A methionine sat at the centre of the site on general odorant-binding protein 1 of Heliothis virescens, in a helical patch of nonpolar side chains bordered by glutamates.

Target sequence: DVNVMKDVTLGFGQALDKCREESQLTEEKMEEFFHFWRDDFKFEHRELGCAIQCMSRHFNLLTDSSRMHHDNTEKFIQSFPNGEVLARQMVELIHSCEKQFDHEEDHCWRISHLADCFKSSCVQRGIAPSMELMMTEFIMEAEAR

Starting minibinder, 63 residues: YDGMTAEQLKQLALYLISKIITLKAEIAAGKASPKEKQKQVPEAQMLIGHLWVKWLAQMKREQ

Structure prediction before any mutation:
Amino acid sequence: DVNVMKDVTLGFGQALDKCREESQLTEEKMEEFFHFWRDDFKFEHRELGCAIQCMSRHFNLLTDSSRMHHDNTEKFIQSFPNGEVLARQMVELIHSCEKQFDHEEDHCWRISHLADCFKSSCVQRGIAPSMELMMTEFIMEAEAR
Amino acid sequence: YDGMTAEQLKQLALYLISKIITLKAEIAAGKASPKEKQKQVPEAQMLIGHLWVKWLAQMKREQ
Repeated sequence: DVNVMKDVTLGFGQALDKCREESQLTEEKMEEFFHFWRDDFKFEHRELGCAIQCMSRHFNLLTDSSRMHHDNTEKFIQSFPNGEVLARQMVELIHSCEKQFDHEEDHCWRISHLADCFKSSCVQRGIAPSMELMMTEFIMEAEAR
Repeated sequence: YDGMTAEQLKQLALYLISKIITLKAEIAAGKASPKEKQKQVPEAQMLIGHLWVKWLAQMKREQ
């Protein structure tokens, strides 16, 4: 079921505009986030990782050492419809991915590598939304305004 | 894409979304030239991303 991760993606993404200036994203690089769930998407720009770091901080998902906060991340996922079903599994995947990049000192690159690893894990477990599903949701959100 | 209304851009994006869904179903069913159809999916996905940006910009102009 992909609806939990779809809703988490939409909710987390609400912080993107706030974080655009801090992470020095151009509009062209902002557009790359729409491709995140595309099968062949790769993080090619550090600024995307810096944006993810900023967004994570916005939702209090980071510890004081800029690592993923276990309880806050679990609660964040649980706040979405049916999120309680997957929250522990998703947080465990996040920590497993995070450990693989402990040696990366650059916070922006480290969290981008974490995000890529987490995406791949979601795809393997069948909980990853497709890009076209996300774009359908973005269109519906824009029209509701 | 220049000169299109926001509604026209939306309808084109929805058409491409529907096309991708159909293509993925055909690939899963093994019905057509799989390698040619497999290339069409990422090409359509890239176009949807570009159309979304154009649509948002056009929506702002029409407000």

All structures and outcomes here were predicted by a structural model, and none was verified by experiment. Each variant was made from the template, the best binder up to that point, which was initially the starting design.

In p.Lys10Ala/p.Met46Asn, binder Lys10 had rested against target Ile139 and formed a salt bridge with Glu143, while Met46 had touched target His35 and Arg38. Compared with the template, the variant produced equivalent predicted binding and was not kept. Ala10 only grazed the target, but Asn46 hydrogen-bonded to Arg38, and binder Leu14 and Ile21 gained contacts, which may have compensated.

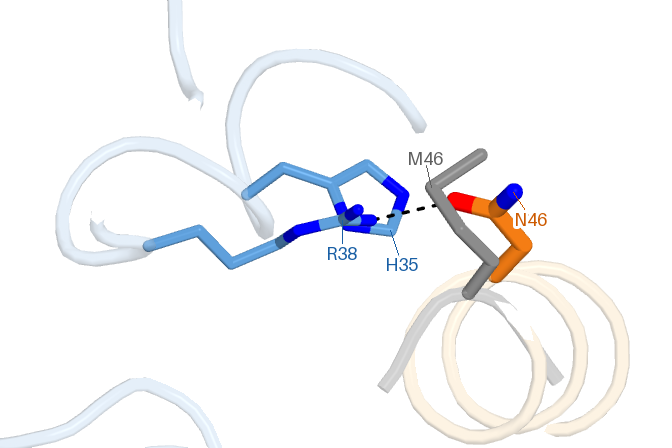
The p.Met46Asn mutation beside target His35 and Arg38, with the old side chain gray, the new one orange and target residues blue. The close-ups each come from a single predicted structure, whose polar contacts are dashed; the text goes by what most predictions agree on, which may be fewer bonds.

For p.Gln45Tyr/p.Trp52Phe, Gln45 had touched target Arg38 and Met131 and hydrogen-bonded to Glu132. Trp52 had covered the target's nonpolar patch of Phe34, Met135, Phe138 and Ile139. The predicted effect was weaker binding. No reliable pose emerged, and neither mutation could be blamed separately.

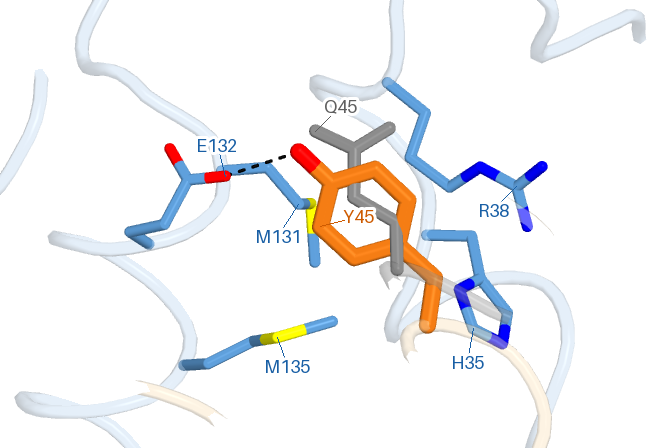
The p.Gln45Tyr mutation with target Arg38, Met131 and Glu132.

Variant p.Lys10Leu/p.Trp52Asn replaced the lysine paired with target Glu143 and the tryptophan on the patch. In the model it appeared to compromise binding, though with some doubt. Leu10 retained only target Ile139, while Asn52 lost that residue and kept the rest of the patch. A small polar amide probably suited this surface poorly, although the salt bridge had also gone.

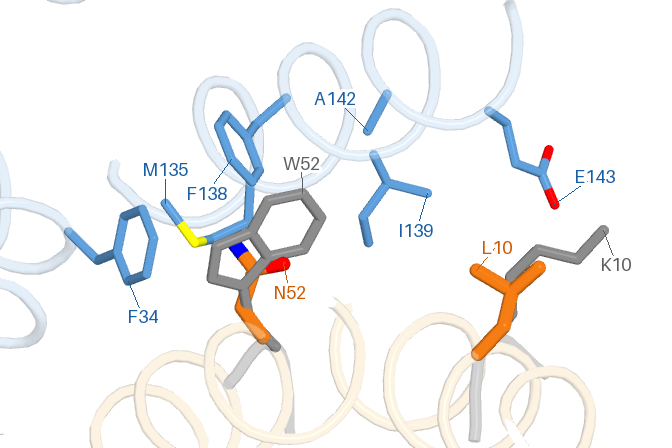
The p.Lys10Leu/p.Trp52Asn pair with target Phe34, Met135, Phe138, Ile139 and Glu143.

In p.Ile20His/p.Val53Lys, Ile20 had lain against target Glu132 and Val53 against target Glu31. So edited, the binder was expected to bind far less strongly. Its placement became uncertain, leaving no contacts to explain the loss. Putting polar or basic groups near these glutamates was apparently not sufficient.

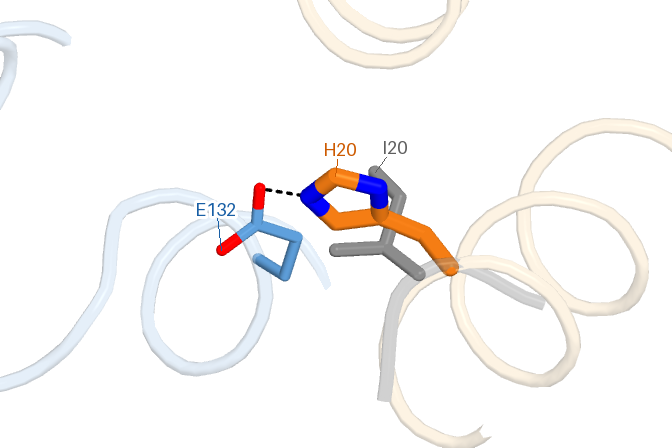
The p.Ile20His mutation near target Glu132, with the old binder laid onto the new pose.

With p.Val53Asn/p.Trp55Ile, the valine beside target Glu31 changed along with Trp55, which had spanned target Ile139, Ala142 and Glu143. The substitutions reduced predicted affinity. The model settled on no dependable arrangement; loss of nonpolar surface was a plausible cause.

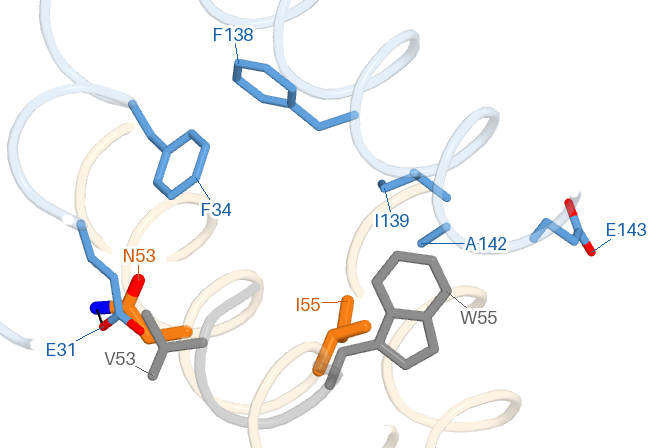
The p.Val53Asn/p.Trp55Ile pair with target Glu31, Ile139, Ala142 and Glu143.

Variant p.Lys24Arg/p.Gln45Phe altered two polar partners of target Glu132, the salt-bridging Lys24 and the hydrogen-bonding Gln45. Relative to the template, it produced much looser modelled binding, with no trustworthy pose. Arginine kept the charge in a different shape, and phenylalanine could not donate a side-chain hydrogen bond, so either might have been responsible.

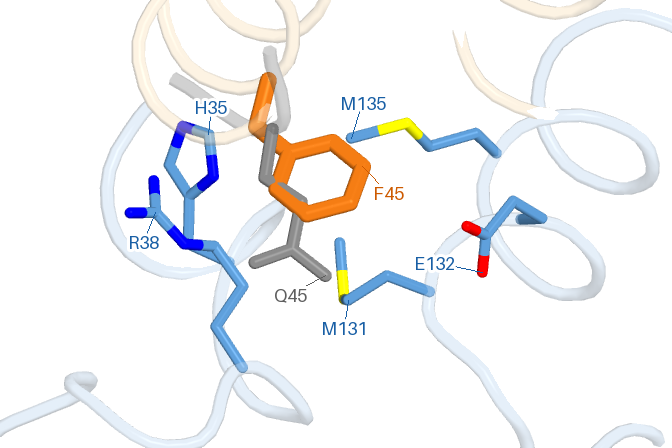
The p.Gln45Phe mutation with target Arg38, Met131 and Glu132.

In p.Lys10Ile/p.Trp55Lys, both original residues had contacted target Ile139 and Glu143. The computed effect was that binding weakened. The new contacts could not be established, but a second setback involving Trp55 suggested that its broad ring was useful.

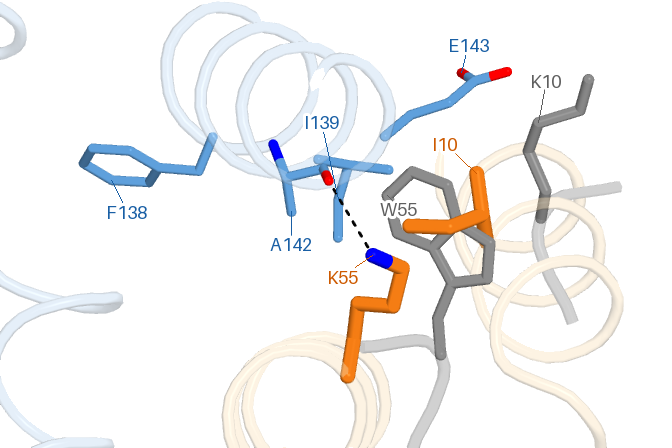
The p.Lys10Ile/p.Trp55Lys pair with target Phe138, Ile139, Ala142 and Glu143.

For p.Gln45His/p.Met59Tyr, Gln45 had bonded to target Glu132, while Met59 had scarcely reached target Ala142. The pair appeared neutral in the model, and the template stayed. His45 preserved the hydrogen bond and added target Met135, and Tyr59 hydrogen-bonded to target Arg145. Losses elsewhere, including binder Trp52's contact with Met135, may have cancelled these gains.

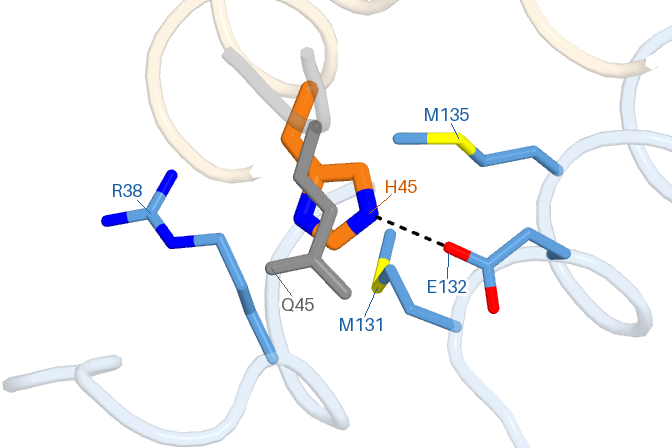
The p.Gln45His mutation with target Arg38, Met131, Glu132 and Met135.

Mutation p.Thr5Ser changed a binder loop residue that had no consistent contact with the target. The edited binder was predicted to bind about as strongly and was not carried forward. Ser5 likewise made no lasting contact, the probable reason. Elsewhere, binder Lys24 gained a salt bridge to target Asp39, and Trp52 lost target Ile139.

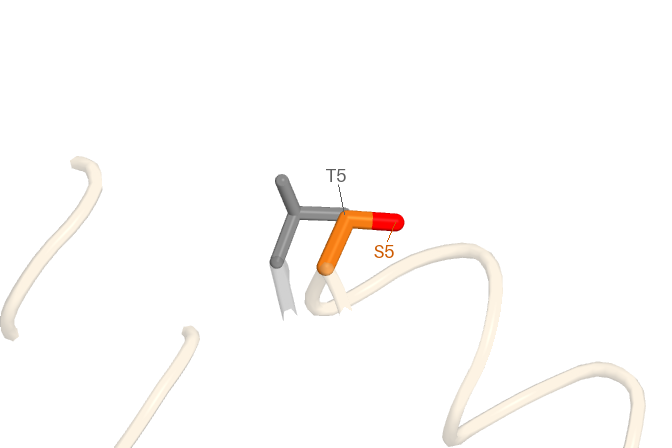
The p.Thr5Ser mutation, with no target residue near enough to draw.

In p.Gly49Met/p.Val53Asn, Gly49 had brushed target His35 and Met131, and Val53 had met target Glu31. The substitutions lowered computed affinity, and the pose was unresolved. Methionine may have been too large for the gap. Every variant replacing Val53 had also fared worse, although none changed it alone.

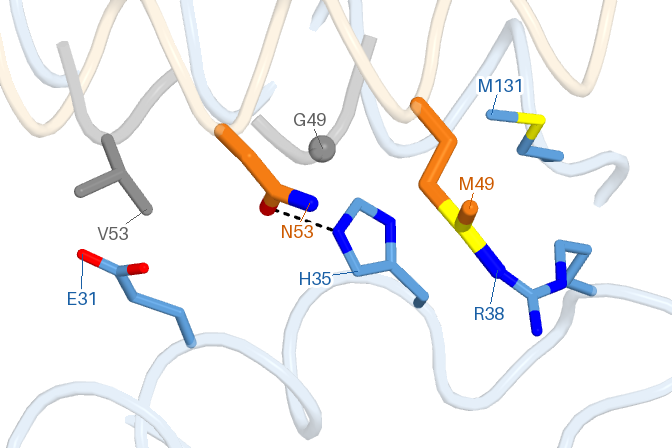
The p.Gly49Met/p.Val53Asn pair with target Glu31, His35, Arg38 and Met131.

Mutation p.Ile17Lys replaced an isoleucine that had leaned on target Glu132. Against the template, it produced looser predicted binding. No reliable geometry was obtained, but this single change suggested that nonpolar packing mattered more here than an opposite charge. Glutamate offers methylene groups as well as a carboxylate.

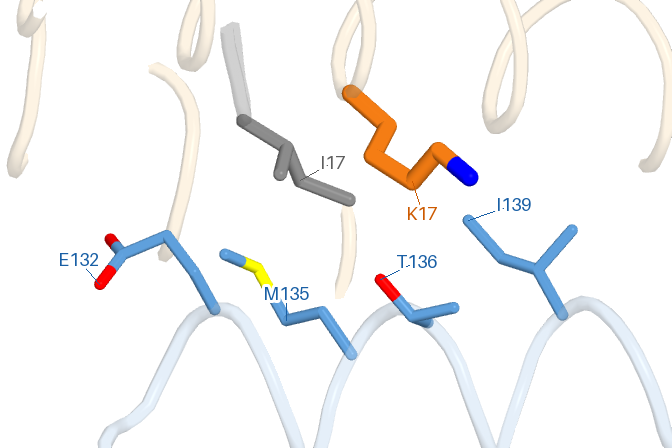
The p.Ile17Lys mutation with target Glu132, Met135, Thr136 and Ile139.

Variant p.Gln45Asn/p.Trp55Phe shortened the amide that had reached target Glu132 and shrank the ring over target Ile139, Ala142 and Glu143. The expected effect was weaker binding. The binder could not be placed with confidence; both replacements kept similar chemistry, so lost reach was a possible explanation.

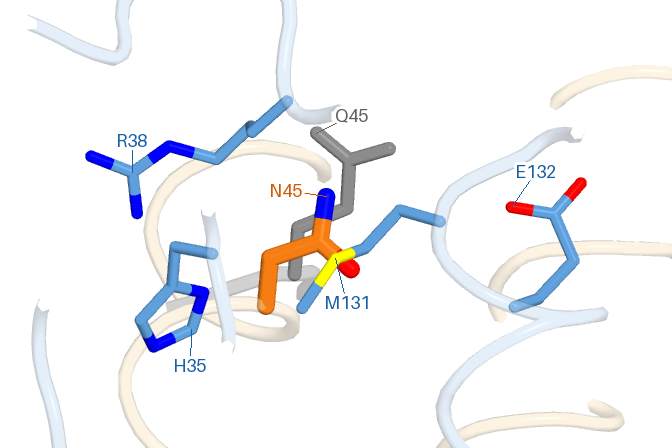
The p.Gln45Asn mutation with target His35, Arg38, Met131 and Glu132.

Mutation p.Trp52Tyr, still made on the starting design, exchanged the ring lying on target Phe34, Met135, Phe138 and Ile139. In the model it appeared to boost binding greatly, and the variant became the template. Tyr52 touched the same residues, so the contacts did not explain the gain. A smaller ring with a polar tip perhaps fitted better. Phenylalanine had been tried only alongside p.Gln45Tyr, leaving the hydroxyl's role open.

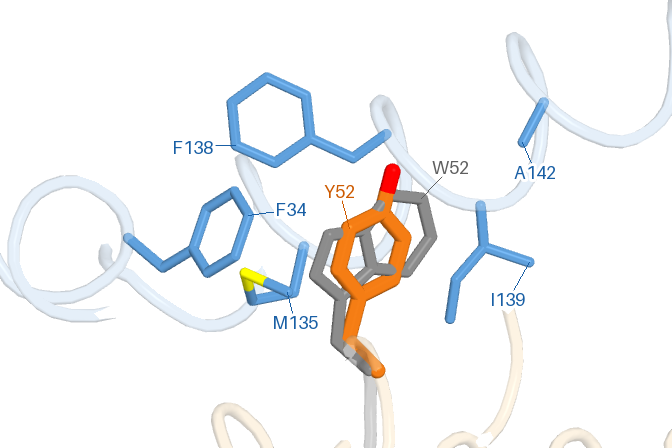
The p.Trp52Tyr mutation with target Phe34, Met135, Phe138 and Ile139.

In p.Gly49Ala/p.His50Lys, Gly49 had only skimmed target Glu31, Phe34, His35 and Met131, and His50 had made a backbone hydrogen bond with Glu31. With both mutations, the binder was predicted to bind more strongly, and it became the template. Ala49 settled against His35 and Lys50 formed a salt bridge with Glu31, although binder Gln45 lost its hydrogen bond to target Glu132. A methyl group may have filled a gap too tight for methionine, but its contribution could not be separated from the new charge pair's.

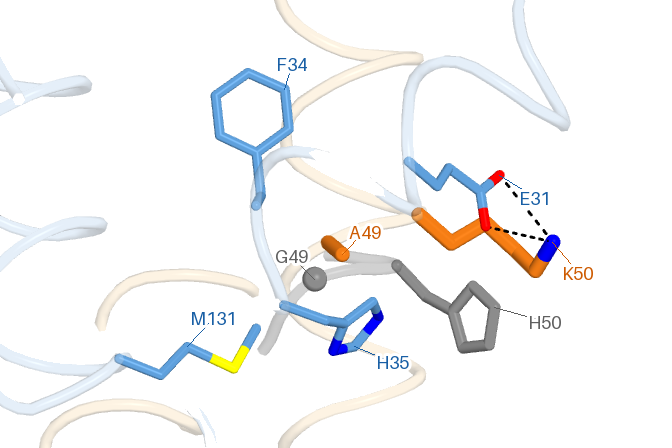
The p.Gly49Ala/p.His50Lys pair with target Glu31, Phe34, His35 and Met131.

For p.Ala13Met/p.Pro42Ser, Ala13 had hardly reached target Ile139, and Pro42 had made no persistent target contact. The substitutions enhanced predicted affinity, and both were kept. Met13 pressed against Ile139, and binder Ile17 regained a contact with target Glu132 lost in the previous variant. Ser42 stayed off the interface. Added nonpolar packing, the removal of a proline from the second helix, or both could have accounted for the gain.

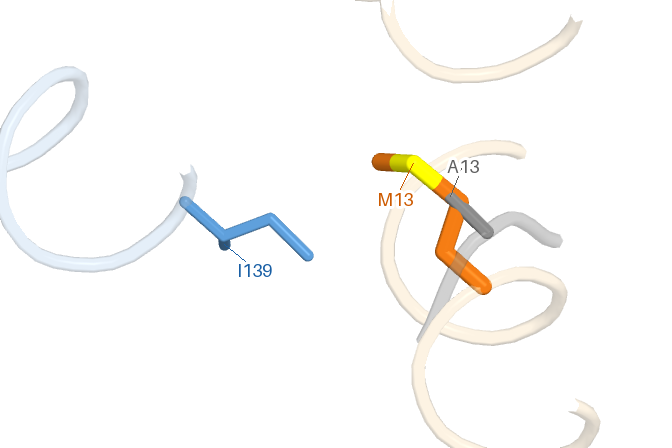
The p.Ala13Met mutation with target Ile139.

The best design overall carried p.Ala13Met/p.Pro42Ser/p.Gly49Ala/p.His50Lys/p.Trp52Tyr. It had a confidently modelled interface and was predicted to bind far better than the start.

Final sequence: YDGMTAEQLKQLMLYLISKIITLKAEIAAGKASPKEKQKQVSEAQMLIAKLYVKWLAQMKREQ

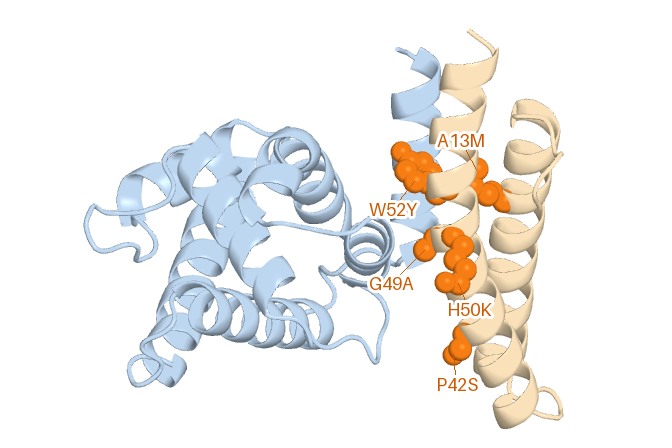
The whole final complex, with the target pale blue, the binder pale orange and side chains that differ from the start as orange spheres.

The predictions favored a binder that covered target Phe34, Met135, Phe138 and Ile139 with an aromatic ring at position 52, where tyrosine gave the only gain traceable to a single mutation. Around it, binder Ile48 lay on Met135, while Met13 and the large ring of Trp55 covered Ile139. Nonpolar side chains at binder positions 17, 20 and 53 packed against target Glu132 and Glu31, and a small alanine fitted at 49.

At the rim, the favored design paired binder Lys10, Lys24 and Lys50 with target Glu143, Glu132 and Glu31, respectively, though Lys10 was dispensable in one variant. Position 45 held glutamine and appeared to tolerate histidine. The predictions argued against lysine at 17, despite the nearby acid. Less directly, because these mutations came in pairs, they disfavored polar replacements at 20 and 53, asparagine at 52, a long side chain at 49, smaller residues at 55, and tyrosine, phenylalanine or asparagine at 45.